Client: The target is the bacterial UPF0237 protein smi_1877: MSIFVRIMLYYLKRILFNVQVSYFKKNWSLLMKAIITVVGKDKSGIVAGVSGKIAELGLNIDDISQTVLDEYFTMMAVVSSDEKQDFTYLRNEFETFGQTLNVKINIQSAAIFEAMYNI

The starting nanobody is: QVQLVESGGGVVQPGRSLRLSCAASGFTVGSGWMGWYRQAPGKQRELVASITGRRGYTNYADSVKGRFTISRDNSKNTMYLQMNSLKPEDTAVYYCATKIGEGYRTTKYWGQGTQVTVSS

Predicted complex (target, then binder):
Amino acid sequence: MSIFVRIMLYYLKRILFNVQVSYFKKNWSLLMKAIITVVGKDKSGIVAGVSGKIAELGLNIDDISQTVLDEYFTMMAVVSSDEKQDFTYLRNEFETFGQTLNVKINIQSAAIFEAMYNI
Amino acid sequence: QVQLVESGGGVVQPGRSLRLSCAASGFTVGSGWMGWYRQAPGKQRELVASITGRRGYTNYADSVKGRFTISRDNSKNTMYLQMNSLKPEDTAVYYCATKIGEGYRTTKYWGQGTQVTVSS
């Protein structure tokens, strides 16, 4: 292998490293993504209440979908944060809050689904 | 208009204590998320402590756990950072921050910062 080829590979590796660092910084600024599910009987104000709780915890709603089928309300939200989150704390907060609205609220990390997808 | 004003910074010797204050206006501190960040020269801004929820759930960086205490006083619309057993490594500009919900997004607001210098 010529010295010129070694030098070219060295610069290419440095360029790829800079791309990787830029990608890492983007992922670091979004340290958490999670999926919230809500299930309960038809109640007005559940979307506003759950959205308010998400904002209180400093999370963003990236996407939201809801359906009312007969007397049942279902909602799914994708949430994110640029801070590390304690999922045990979040799960307990949403469980307790769900009881005040008479709905069941679950939160799961999106990283679990990403790990399963990459197997 | 949302404003955060830090105070209480200064120059202190190692082992001493300081209490930072973050006076908020344009919103109510309440149960929302608030935090203290710090930025040392040549380093990235890092989250030091946060408080959120009606019960005041707190979280701390490992480097300050056991030495720093975040708190809030809703009657004064003010958040505090009690910094005990200060070390030279704690030297930084300290910023308070809050997240305000606006629709489905939260917007982060920053104070202007207060300098803390720990040196002999």

How does it sit?

Consultant: All structures and binding changes here are computed predictions, not measurements. In the binder's CDR3, Y104 pairs backbones with target strand residue I61, while K99 and K108 form salt bridges with target loop residues D82 and E83. Binder W33, Y37 and L47 also meet target E83, and CDR2's T52 and Y57 rest against target Y89.

Client: Is R55S predicted to impair binding?

Consultant: No, predicted binding is about the same, though the mutant's placement is uncertain. R55, in CDR2, has no steady contact to lose. The starting design remains the incumbent.

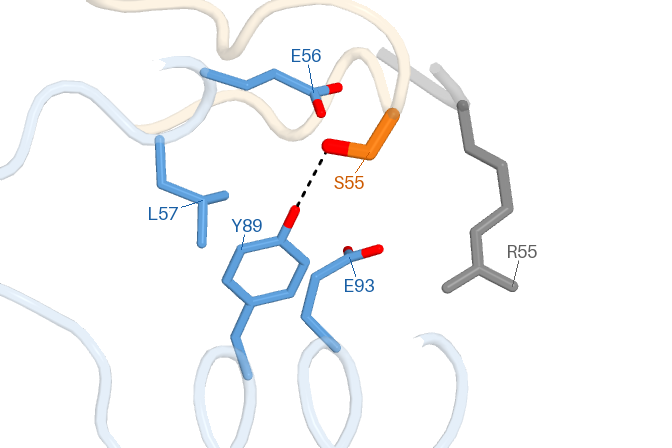
R55S near target E56, L57, Y89 and E93, with the old side chain gray, the new one orange and target residues blue. These views use one predicted model apiece and draw its polar contacts as dashes; the discussion ignores those that don't recur across predictions.

Client: Would G32Y+Y57D+R105Y likely compromise the binder's hold?

Consultant: Yes, the modelled hold weakens, and no reliable pose emerges. In the incumbent, G32 grazes target E56, Y57 hydrogen-bonds to target D86, and R105 forms a salt bridge with target D62. Aspartate might repel D86, but no single substitution can be blamed.

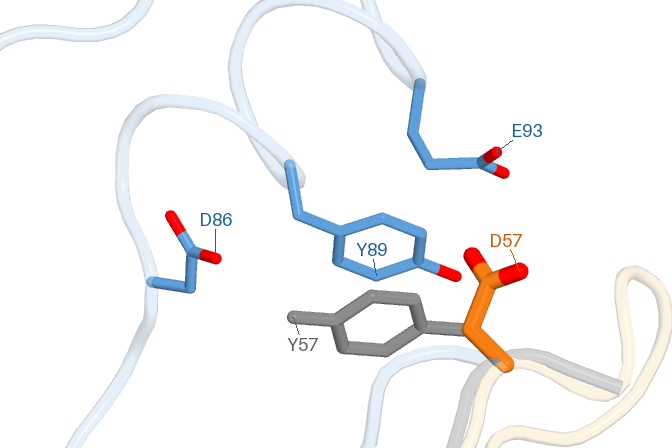
Y57D laid onto the incumbent's pose, near target D86, Y89 and E93.

Client: Would G101A be preferred over the incumbent?

Consultant: Yes, it is predicted to bind far better and becomes the incumbent. This CDR3 glycine only brushes target A55, whereas alanine packs against target helix residue S51, suggesting its methyl group fills a small gap. The pose shifts: binder W33 gains packing with target L57, and binder Y37 switches its hydrogen bond from target E83 to D82.

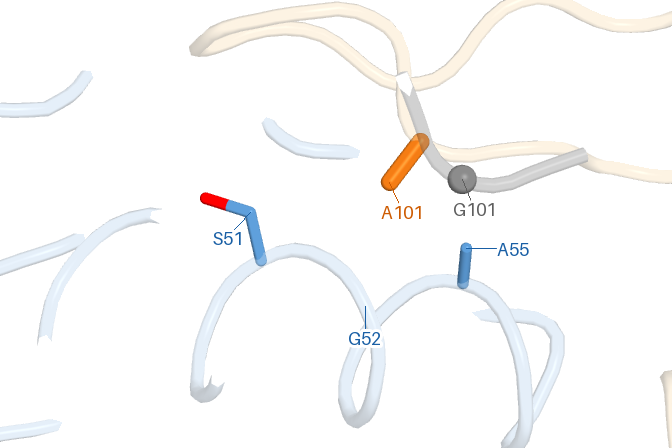
G101A near target S51, G52 and A55, with the old binder laid onto the new pose.

Client: Does T107I impair predicted binding?

Consultant: Yes, severely. Neither residue at this CDR3 position contacts the target steadily, so local contacts do not explain it. The binder shifts, losing hydrogen bonds from its W33 and Y37 to target E83 and D82, respectively, while gaining others.

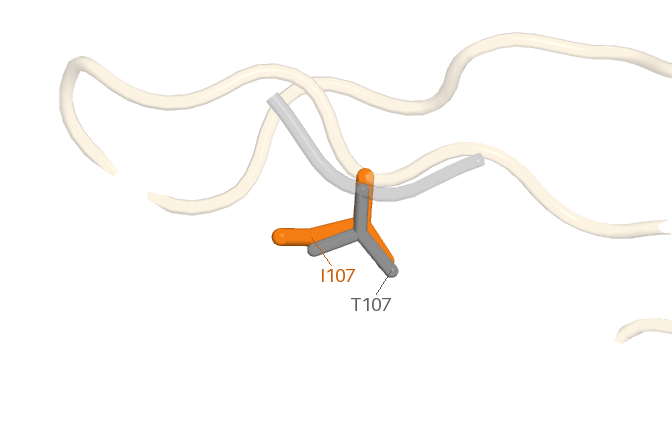
T107I, with the old binder laid onto the new pose and no target residue close enough to draw.

Client: Would A101L be expected to loosen the hold?

Consultant: Yes, the predicted hold is far weaker. Alanine fits against target S51, but the leucine mutant cannot be placed reliably. The space beside this helix probably accommodates a methyl group and little more.

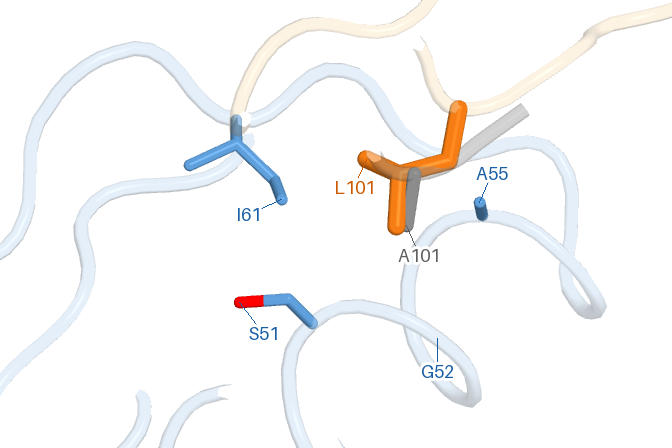
A101L near target S51, G52, A55 and I61.

Client: Would K99V engage the target better than the incumbent?

Consultant: No, the incumbent is predicted to bind far better. Its K99 hydrogen-bonds to target N60 and the G58 backbone, and pairs with target D82. Valine is short and nonpolar, but without a dependable pose it is unclear whether reach, polarity or something else matters.

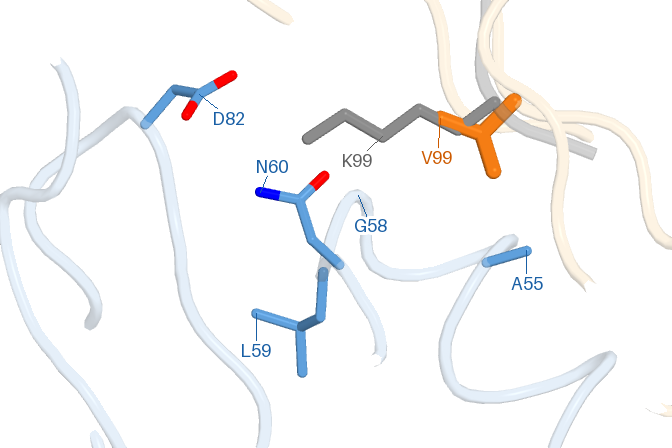
K99V laid onto the incumbent's pose, near target A55, G58, N60 and D82.

Client: With G101A in place, does R55S impair predicted binding?

Consultant: No, predicted binding improves, and this mutant becomes the incumbent. Arginine has no steady partner, while serine hydrogen-bonds to target Y89. Binder T52 gains contacts with target L57 and Y89, and binder G53 pairs backbones with target E56. The smaller residue may let CDR2 settle closer, a benefit that apparently depends on G101A.

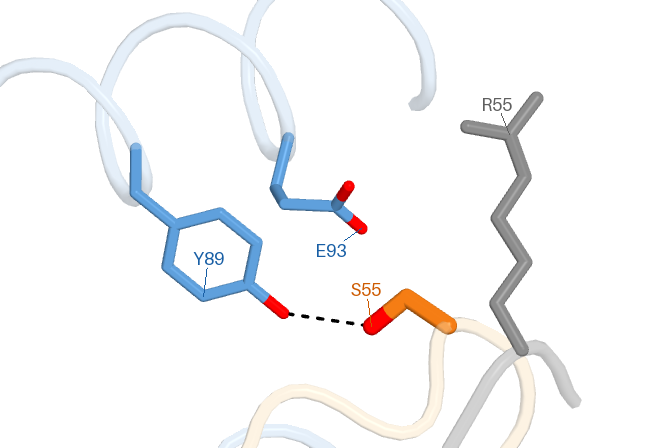
R55S near target Y89 and E93.

Client: Would T52S+Y57R+Y104R likely compromise the hold?

Consultant: Unlikely; the modelled hold is about the same, so the incumbent stays. Binder S52 loses threonine's packing with target L57 and hydrogen bond to Y89. Binder R57 adds a salt bridge to target D86, while R104 keeps contact with target I64 and Q66 but loses V47. Gains and losses may cancel.

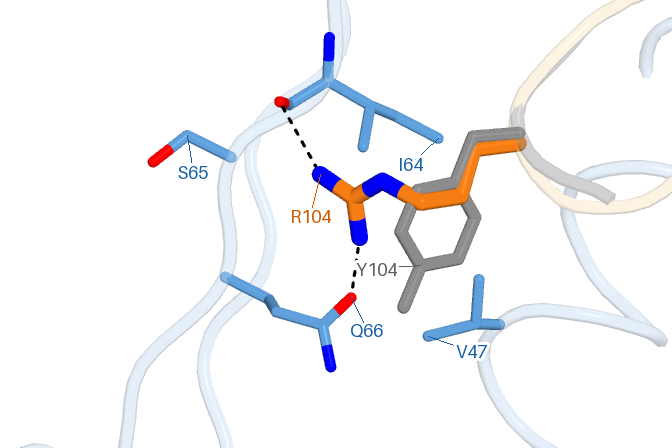
Y104R near target V47, I64, S65 and Q66.

Client: Would G32A+R54G+K99I be preferred over the incumbent?

Consultant: Yes, it is predicted to bind better, and all three substitutions carry forward. Binder I99 trades lysine's hydrogen bonds for packing against target A55 and G58. Binder A32, like the glycine it replaces, only skims target E56, as does G54, which loses R54's backbone hydrogen bond there. Isoleucine may reach a surface that valine cannot, but its contribution is not isolated.

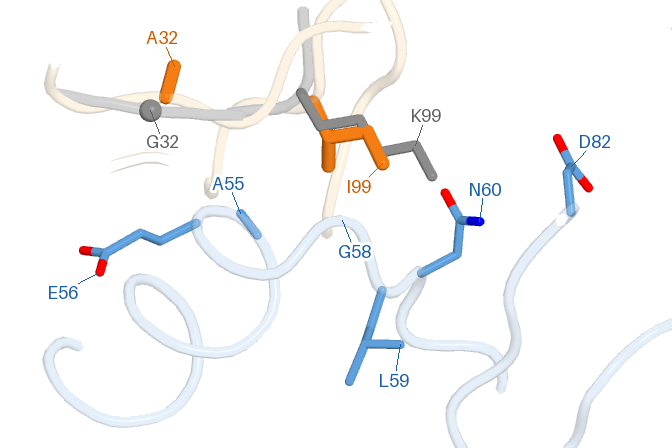
K99I and G32A near target A55, E56, G58, N60 and D82.

Client: Is N59L expected to impair binding?

Consultant: No, predicted binding is left intact, and the incumbent stays. In CDR2, asparagine hydrogen-bonds to target E83 and the K84 backbone. Leucine keeps only the packing against E83, while binder Y57 gains packing with target D86. Those hydrogen bonds appear replaceable.

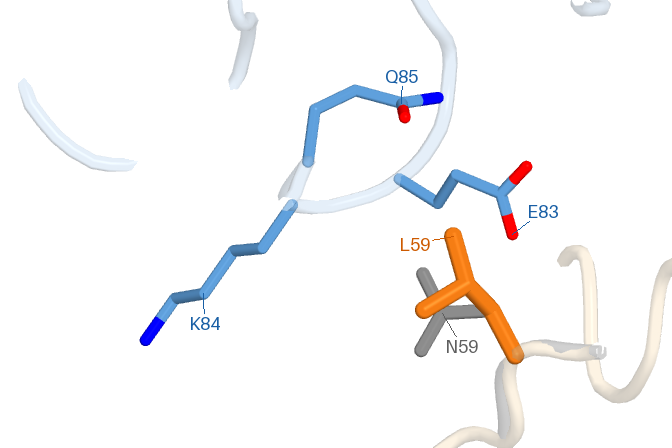
N59L near target E83, K84 and Q85.

Client: Would T52Y likely weaken the hold?

Consultant: Yes, the computed hold is far weaker. Binder T52 lies against target L57 and hydrogen-bonds to Y89, while the mutant has no trustworthy pose. An aromatic ring is probably too bulky where threonine and serine both fit.

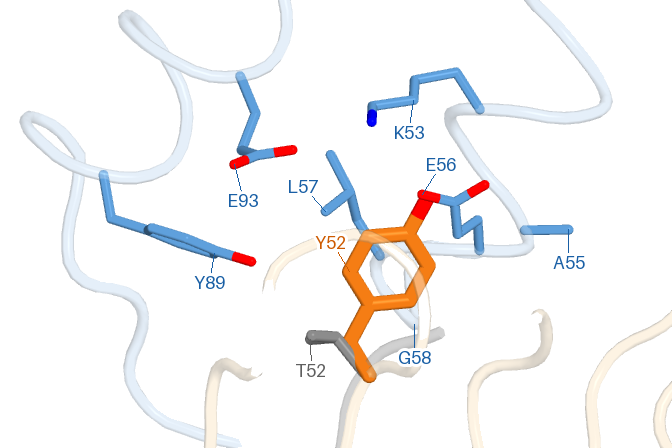
T52Y laid onto the incumbent's pose, near target E56, L57 and Y89.

Client: Would G53H be favored over the incumbent?

Consultant: No, the incumbent is predicted to bind better. Its glycine pairs backbones with target E56. Histidine hydrogen-bonds to target K53 and the E56 backbone, but binder T52, S55 and N59 lose interactions with target L57, Y89 and E83, respectively. A large side chain here may displace CDR2.

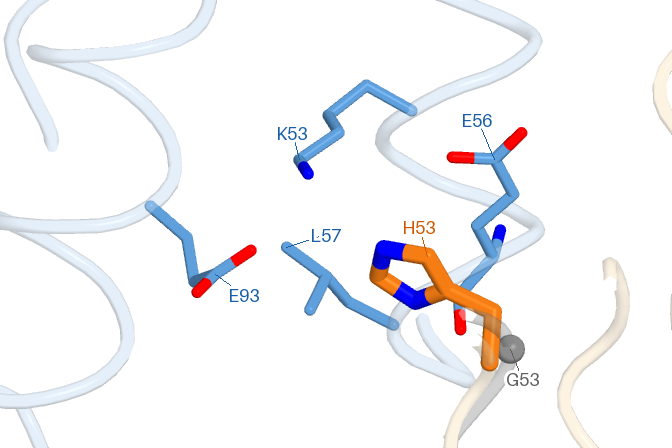
G53H near target K53, E56, L57 and E93.

Client: Does I100A impair predicted binding?

Consultant: No, it is about the same, and the incumbent stays. Both residues merely brush target A55, so this CDR3 side chain probably contributes little.

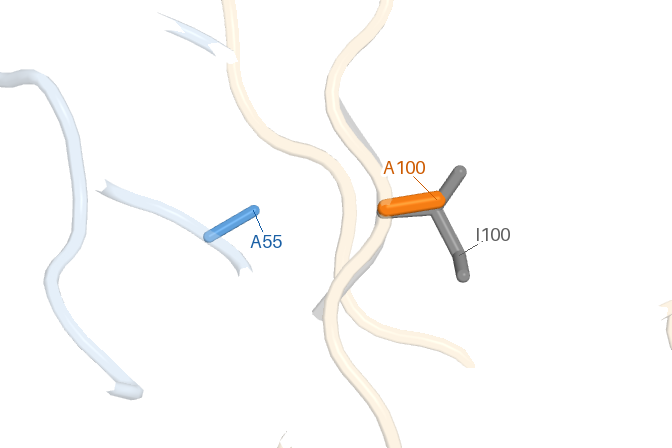
I100A near target A55.

Client: Would T106F likely compromise the hold?

Consultant: Yes, the predicted loss is large. Binder T106 nestles against target A55 and I61 and hydrogen-bonds to the I61 backbone. The mutant has no reliable pose; phenylalanine lacks the hydroxyl and probably crowds the space between helix and strand.

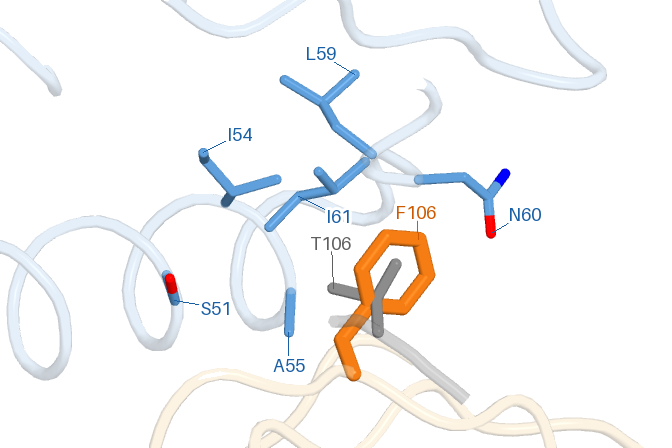
T106F laid onto the incumbent's pose, near target I54, A55, N60 and I61.

Client: Would G54Y be preferred for engaging the target?

Consultant: No, neither it nor the incumbent is predicted to bind better, so glycine stays. Tyrosine leans on target E56, which glycine hardly reaches. This CDR2 position seems to tolerate bulk without benefiting from it.

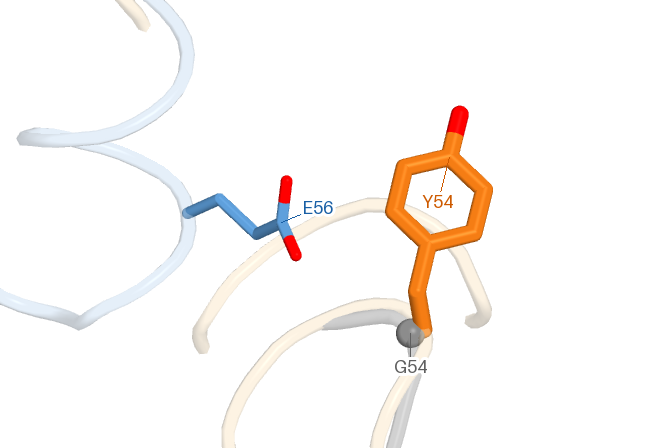
G54Y near target E56.

Client: Is G53Y predicted to impair binding?

Consultant: Yes, greatly. In place of glycine's backbone pairing, tyrosine packs against target E56 and hydrogen-bonds to target K53 and E93. However, binder T52, S55 and Y57 lose interactions with target L57, Y89 and D86, respectively. As with histidine, new local contacts seem to cost the loop its fit.

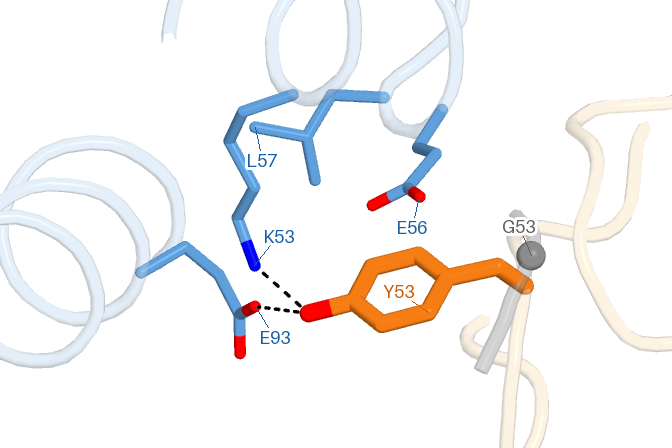
G53Y near target K53, E56, L57 and E93.

Client: Which design ranks highest overall?

Consultant: The one carrying G32A+R54G+R55S+K99I+G101A, which has a confidently modelled interface and is predicted to bind far better than the start: QVQLVESGGGVVQPGRSLRLSCAASGFTVGSAWMGWYRQAPGKQRELVASITGGSGYTNYADSVKGRFTISRDNSKNTMYLQMNSLKPEDTAVYYCATIIAEGYRTTKYWGQGTQVTVSS

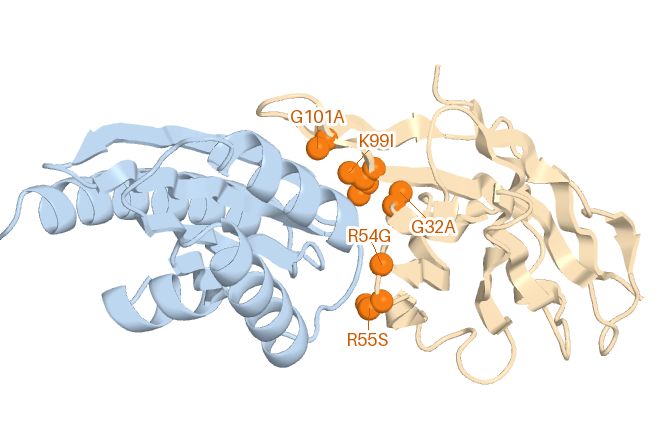
The whole final complex, with the target pale blue, the binder pale orange and side chains differing from the start as orange spheres.

Client: What does this target want from a binder?

Consultant: The predictions favor a close fit between CDR3 and the target's S51 to A55 helix: alanine at binder position 101, threonine at 106 and, alongside its companion substitutions, isoleucine at 99. Binder Y104 covers target V47, I64 and Q66.

In CDR2, they favor small hydroxyl-bearing residues at 52 and 55 for target Y89, and glycine at 53 against target E56. The target's acidic D82, E83 and D86 are met by hydrogen-bond donors, including binder W33, Y37 and Y57, and by the charge of binder K108.

Binder positions 54, 59 and 100 look tolerant. The predictions argue against bulk at 52, 53, 101 and 106, valine at 99, and isoleucine at 107, even though that position makes no steady contact.